Biochemist: A loop leucine, just after two glycines, marks this site on a Knr4/Smi1-like domain-containing protein from Bacillota.

The target is: MLNVDDIRERYNQLYPEDGVMENTLERIEDILQLKLPTDFRNIAKFYSGGLLGGISCFAFTHEHITPNIVDETLRLRTSINLPSNFVVLAEPPNSLIIMDTQNPPSIIWCDATDTKRISTMTFISPPTLWETFFDFFTKLVEDEEEEQLEE

The starting 91-residue minibinder is: MDPRREWVAKQIRKIALRRARRELRLLAALGEDDESEAPEFVDETLEAVREYFRENFGGSPEELAGAGEDPREVIREALRLARARGEELRR

Predicted structure:
């Protein structure tokens, strides 16, 4: 069984740890008026967004770096009525990755044309789903390991 | 301490480490010596860094981090880290 300590060690084999401080996570929660999932908080201690496994998550911060998960979440709350329990993690080409902080599956990677359908979960193109942020992060680490572990 | 500079430097380091590991593996496979300065690697890696930031964050690392940050120094440090790790793997 893989756990956060195991994935932290695997991440550390790839990159020096680059997490955020606990008070940054508290400020994110206060600004967005939501609770971050425990697994997200644990991983954020050593990974703060950016390049991993072909995905570039927005910075895990509330200001200074743009784009970041706070600014992008607030922007989408306004522009597409993104429900208040979601956090915007990344915007890969023609798509959006979001985290449902209250209900599994926690991670939704949907087509950009479906972004206005998030509130009703009525996607035209089937999204890719992960039950937890931990599952999603593990996939990113595995993809990065594959990229770097060629003989 | 400027959090913007710190975060940008962390991303530069990731890109530089990936490229340094590949470069050192290639040099070893070819039986070539590792150059301490590696100016061509540094220049090529800086271009890759600039492309990454343009594509993913809408600006250059210099624009996002502000004046005074030298991405080349971050790249050189990443190369030194990759060399240290490569020495551990040698048999």
């Amino acid at each position: 069984m893989l756990n956060v300590d195991d994935i932290r060690e695997r991440y550390n084999q790839l990159y020096p740890e680059d997490g955020v401080m606990e008070n940054t996570l508290e400020r994110i929660e206060d600004i967005l008026q939501l609770k971050l999932p425990t697994d997200f908080r644990n991983i954020a201690k050593f990974y703060s967004g950016g390049l991993l496994g072909g995905i570039s998550c927005f910075a895990f911060t509330h200001e200074h770096i743009t784009p970041n998960i706070v600014d992008e979440t607030l922007r989408l709350r306004t522009s597409i009525n993104l429900p208040s329990n979601f956090v915007v993690l990344a915007e890969p080409p023609n798509s959006l990755i979001i985290m449902d902080t209250q209900n599994p599956p926690s991670i939704i990677w949907c087509d950009a044309t479906d972004t206005k359908r998030i509130s009703t979960m009525t996607f035209i193109s089937p999204p890719t789903l992960w039950e937890t942020f931990f599952d999603f992060f593990t996939k990113l680490v595995e993809d990065e390991e594959e990229e770097q572990l060629e003989e | 301490m400027d959090p913007r500079r710190e975060w940008v430097a962390k991303q530069i380091r990731k890109i530089a480490l990936r490229r340094a590991r590949r470069e050192l593996r290639l040099l070893a496979a070819l039986g070539e010596d590792d150059e301490s300065e590696a100016p061509e690697f540094v220049d090529e890696t800086l271009e890759a860094v600039r492309e990454y930031f343009r594509e993913n964050f809408g600006g250059s690392p210099e624009e996002l981090a502000g004046a005074g940050e030298d991405p080349r120094e971050v790249i050189r440090e990443a190369l030194r880290l990759a060399r240290a790790r490569g020495e551990e793997l040698r048999r």

How do they meet?

Structural biologist: The binder's first helix lies along the target loop carrying Leu51 and reaches acidic residues on either side. All structures and outcomes here are computed predictions, not measurements.

Biochemist: What does R21Y+R25S do in that helix?

Structural biologist: It is predicted to bind worse. Binder Arg21 hydrogen-bonds to the target's Gln148 and Leu14 backbone, whereas tyrosine only rests against them. Ser25 also gives up a marginal contact, so both mutations may contribute.

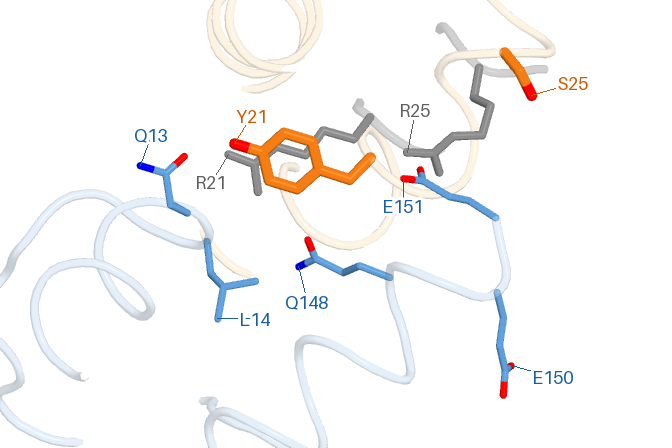
R21Y+R25S near target Leu14 and Gln148, with old side chains gray, new ones orange and target residues blue. Here and below, any dashes link polar atoms that lie close in one sampled model; some don't hold up in repeat predictions, and the text doesn't count them.

Biochemist: And I15S+L64F, in the first and third helices?

Structural biologist: This candidate is predicted to bind far worse, with no reliable placement on the target. The original residues only graze target Leu51 and Thr66, so their contacts don't explain the drop.

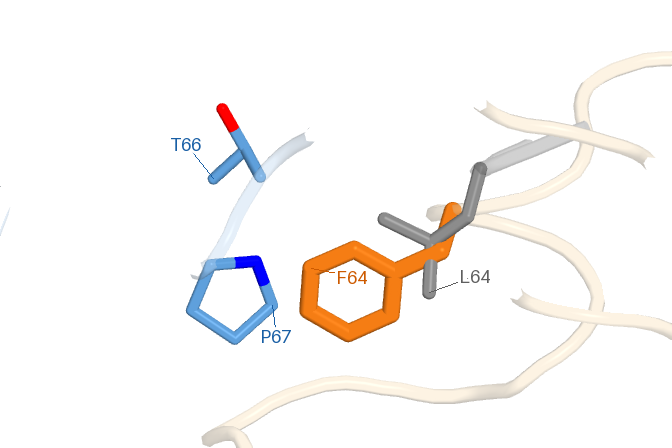
L64F beside target Thr66 and Pro67.

Biochemist: What about R4M+E63A, in the same helices?

Structural biologist: The pair is predicted to stabilize the complex and becomes the current lead. Binder Met4 keeps arginine's contact with target Ile65 and adds Thr66, perhaps suiting that partly nonpolar patch. Position 63 makes no lasting contact, but could still contribute.

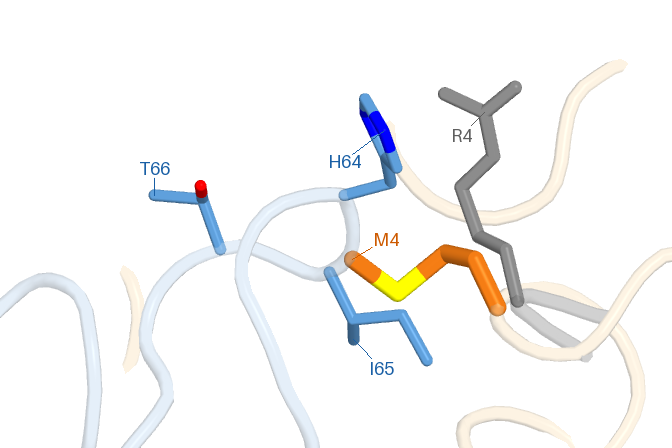
R4M near target His64, Ile65 and Thr66.

Biochemist: On that background, how does W7K+L17R+L64M fare?

Structural biologist: It is predicted to destabilize the complex greatly, leaving the binder's placement uncertain. Binder Trp7 ordinarily covers target Gly50 and Ala59 and hydrogen-bonds to the Ser48 backbone, while binder Leu17 meets target Pro16. Charged replacements probably suit those surfaces poorly.

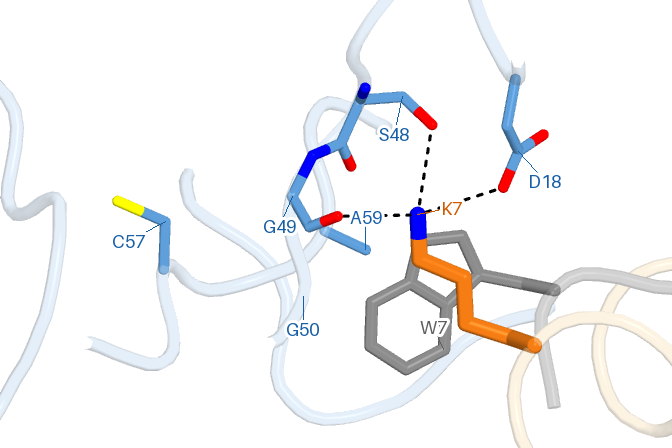
W7K near target Ser48, Gly50 and Ala59.

Biochemist: And threonines, with W7T+L64T?

Structural biologist: Predicted binding is far worse, with no dependable arrangement. Binder Leu64 only brushes target Thr66, so losing tryptophan's broad ring is the likelier cause, though it isn't isolated.

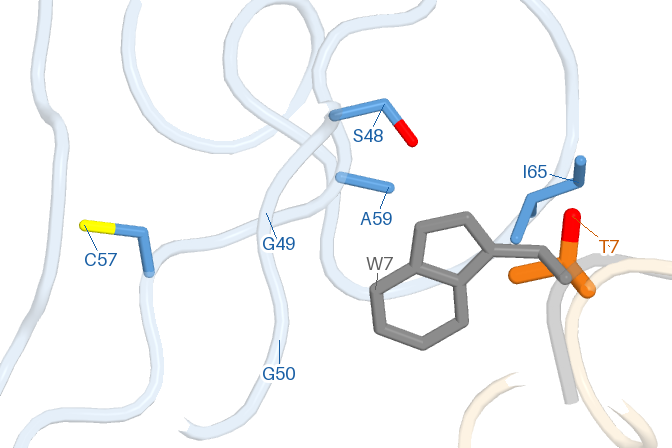
W7T beside target Gly50, Ala59 and Ile65.

Biochemist: What happens with W7L+K10T+R18K, all in the first helix?

Structural biologist: The candidate is predicted to bind worse. Binder Leu7 touches target Ile65 instead of Ser48, Gly50 and Ala59. Thr10 still meets target Asp18, and Lys18 keeps the salt bridges to target Glu144 and Glu147, which again suggests the missing ring matters.

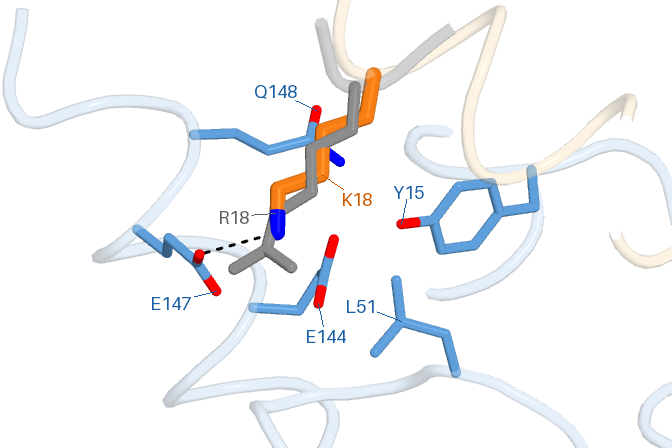
R18K near target Glu144, Glu147 and Gln148.

Biochemist: How about R22Y+R85S, in the first and fourth helices?

Structural biologist: Predicted binding is about the same, so the current lead stays. Tyr22 touches target Glu151 without arginine's salt bridge, and Ser85 drops a hydrogen bond to target Gln13. Both bonds seem dispensable.

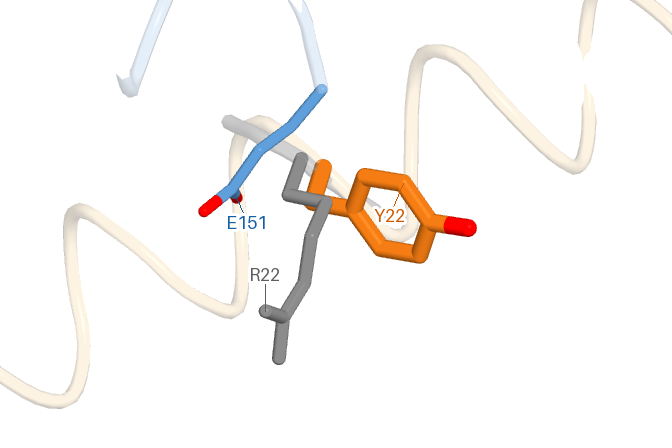
R22Y beside target Glu151.

Biochemist: And Q11H+K14G+R18H, midway along the first helix?

Structural biologist: These are predicted to destabilize the complex severely, and no trustworthy arrangement emerges. In the current lead, Lys14 pairs with target Asp18 and hydrogen-bonds to the target's Tyr11 and Gly49 backbone. Glycine cannot replace that side chain and tends to weaken helices. The histidines may also disrupt binder Gln11's backbone bond to target Leu51 and binder Arg18's salt bridges.

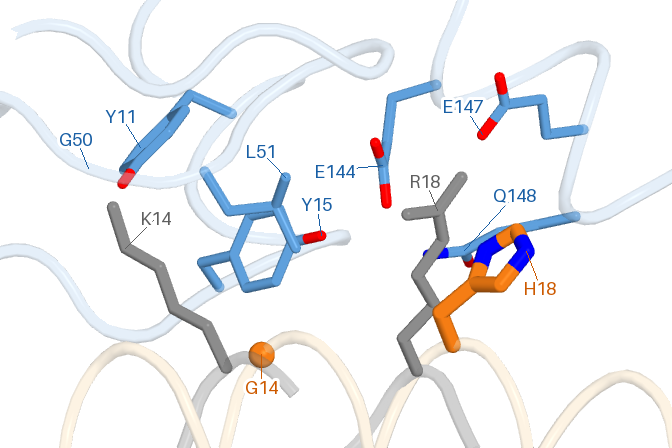
K14G+R18H near target Tyr11, Leu51, Glu144 and Glu147.

Biochemist: What of R22K+R25T+Y52I, reaching into the second helix?

Structural biologist: Predicted stability is essentially unchanged, and they aren't kept. Lys22 moves a salt bridge from target Glu151 to Glu147, while Thr25 loses hydrogen bonds to the target backbone. Ile52 still touches target Leu51 without tyrosine's hydrogen bonds, so nonpolar contact may suffice there.

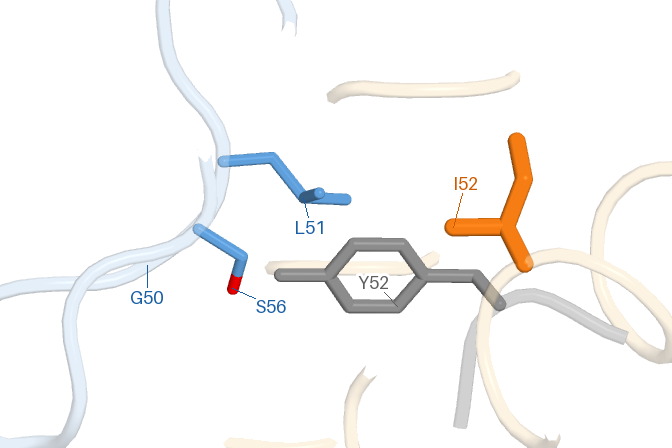
Y52I beside target Leu51 and Ser56.

Biochemist: How does K14L+R18N compare?

Structural biologist: It is predicted to bind far worse. Binder Leu14 still lies against target Tyr15 and Leu51 but loses all of lysine's polar bonds. Asn18 reaches target Glu144 and Glu147 with hydrogen bonds instead of salt bridges. Contact without positive charge appears insufficient.

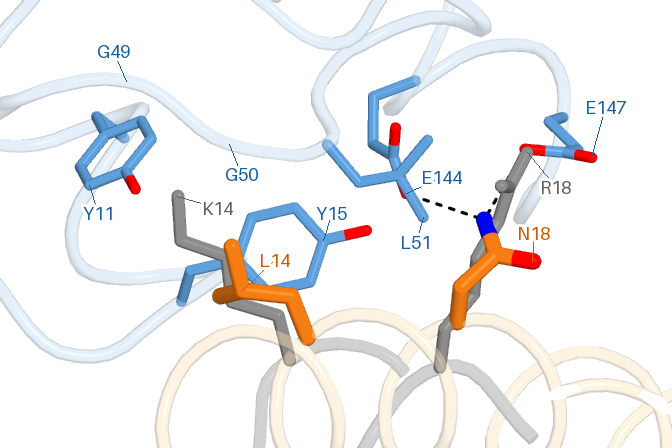
K14L+R18N near target Tyr15, Leu51, Glu144 and Glu147.

Biochemist: And K10R+R85W?

Structural biologist: Predicted binding holds level, leaving the current lead in place. Arg10 adds a salt bridge to target Asp18, while Trp85 loses the hydrogen bond to target Gln13. The effects could cancel, or both be small.

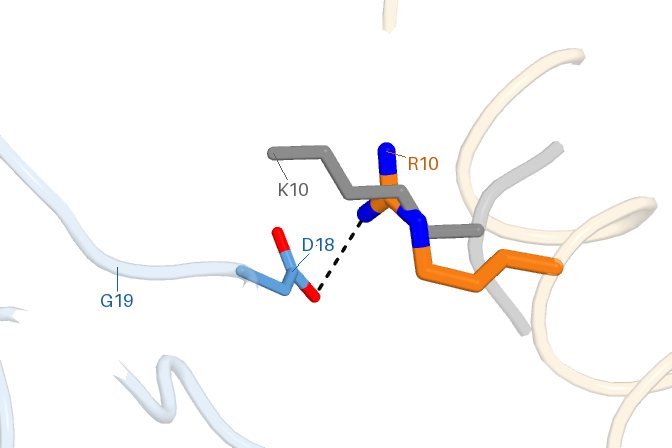
K10R beside target Asp18 and Gly19.

Biochemist: What about K10R+G68N+L89R, involving a loop and the fourth helix?

Structural biologist: This candidate is predicted to bind better and becomes the current lead. Arg10 again pairs with target Asp18, Arg89 now grazes target Glu150, and loop position 68 still has no stable contact. Elsewhere, binder Trp7 loses its hydrogen bond and binder Arg18 trades one salt bridge for a bond to the target's Gly53 backbone. No single mutation can take the credit.

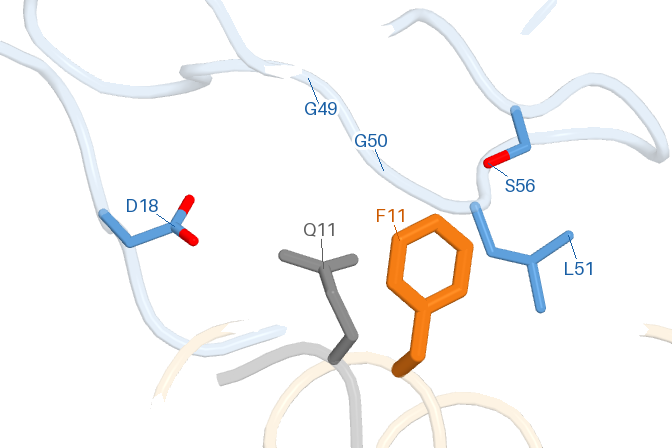
Biochemist: And Q11F+R22H+L64F?

Structural biologist: That candidate comes just before K10R+G68N+L89R, so its comparison is with the design carrying only R4M+E63A, and it is predicted to bind worse. Phe11 lies against target Gly50 and Ser56 but cannot make glutamine's hydrogen bond to the Leu51 backbone. Binder Trp7, Lys14 and Tyr52 also lose bonds to that loop's backbone, His22 loses a salt bridge, and Phe64 makes no lasting contact. These mutations are dropped, and K10R+G68N+L89R carries forward.

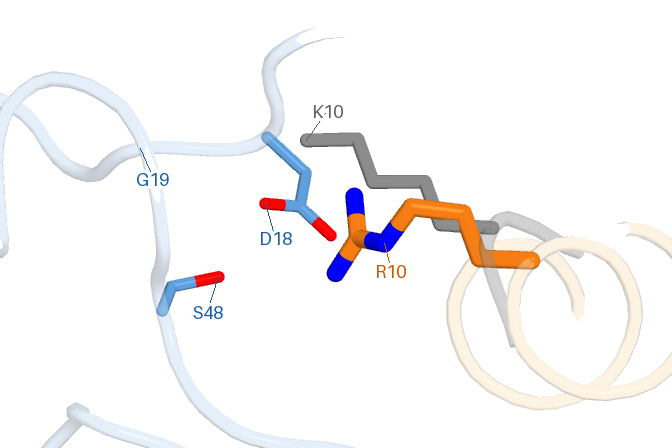
K10R near target Asp18, Gly19 and Ser48.

Biochemist: From there, what does K14E+R18Q do?

Structural biologist: It is predicted to destabilize the complex greatly. Glu14 keeps contact with target Tyr15 and Leu51 but loses the salt bridge to Asp18, which probably repels it. Gln18 offers target Glu144 a hydrogen bond in place of a charge pair.

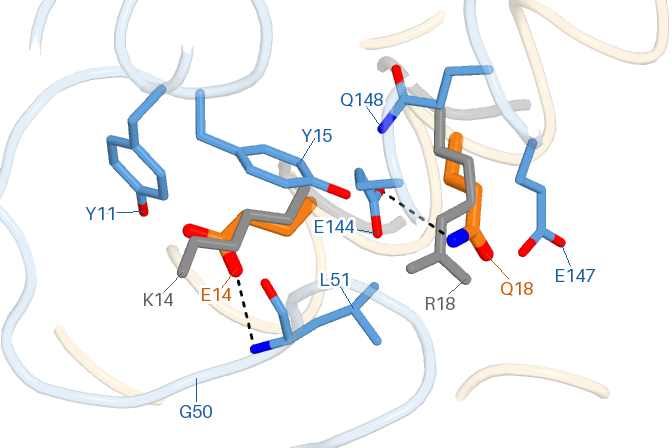
K14E+R18Q near target Tyr15, Leu51 and Glu144.

Biochemist: And W7Q+K14T?

Structural biologist: Far worse binding is predicted, without a credible placement. Glutamine probably cannot cover the target's Gly49 and Gly50 as tryptophan does, and threonine lacks lysine's reach and charge.

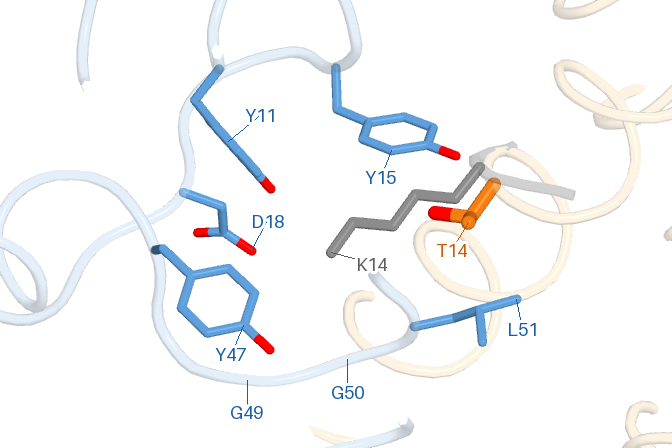
K14T near target Tyr11, Tyr15 and Asp18.

Biochemist: How about F57M+E69F, in the second helix and a loop?

Structural biologist: They are predicted to stabilize the complex and join the current lead. Met57 rests on target Pro67 as phenylalanine does, and position 69 has no persistent contact either way. Binder Arg89 gains a hydrogen bond to target Gln13 while Arg25 and Arg85 lose bonds to the target backbone, so the contacts offer no clear explanation.

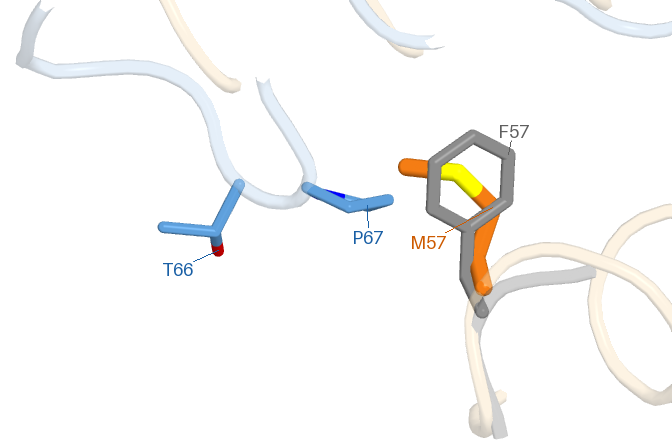
F57M beside target Thr66 and Pro67.

Biochemist: And W7V+K14M?

Structural biologist: That pair is predicted to bind far worse, with the binder's position unresolved. Methionine approaches lysine's length but cannot form its salt bridge to target Asp18, and valine offers much less surface than tryptophan. Either loss could be responsible.

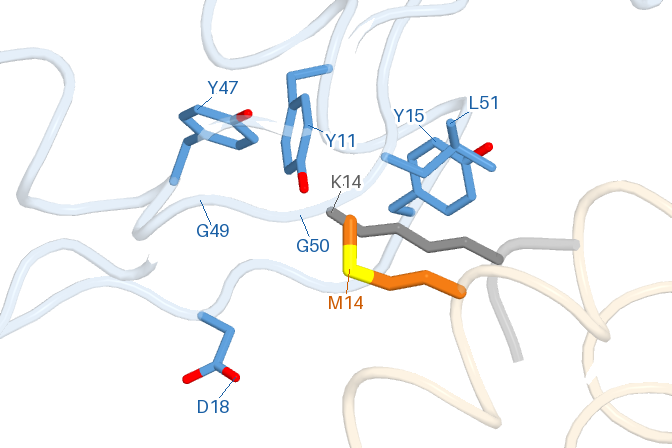
K14M near target Tyr11, Asp18 and Leu51.

Biochemist: Which design comes out best overall?

Structural biologist: The one carrying R4M+K10R+F57M+E63A+G68N+E69F+L89R, which is predicted to bind far better than the start.

Its sequence is: MDPMREWVARQIRKIALRRARRELRLLAALGEDDESEAPEFVDETLEAVREYFRENMGGSPEALAGANFDPREVIREALRLARARGEERRR

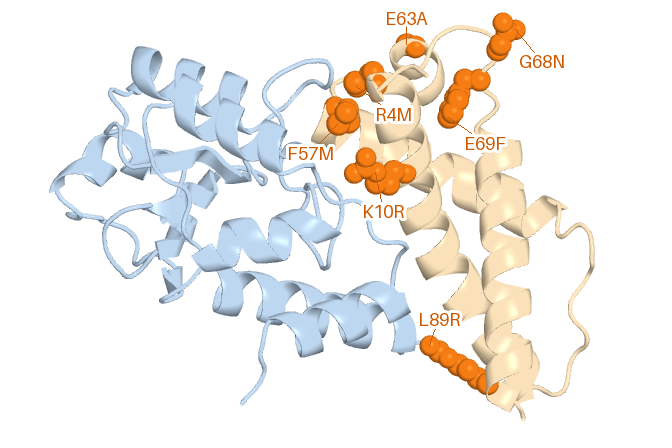
The final complex, with the target pale blue, the binder pale orange and mutated side chains as orange spheres.

Biochemist: So what does this target want from a binder?

Structural biologist: The predictions favor a helix that lays tryptophan at position 7 over the target's Gly49 and Gly50, with glutamine at 11 bonding to that loop's backbone. They favor long, positive side chains at 14 and 18: lysine toward target Tyr11 and Asp18, and arginine toward target Glu144 and Glu147.

Around that core, the favored design has methionines at 4 and 57 against target Ile65 and Pro67, and arginine at 10 beside target Asp18, although each arrives with other mutations. Binder positions 22, 25, 52 and 85 look more tolerant. The predictions argue against shrinking the binder's Trp7, replacing its polar Gln11 or Arg21 with aromatic rings, and neutralizing or reversing the charge supplied by Lys14 and Arg18.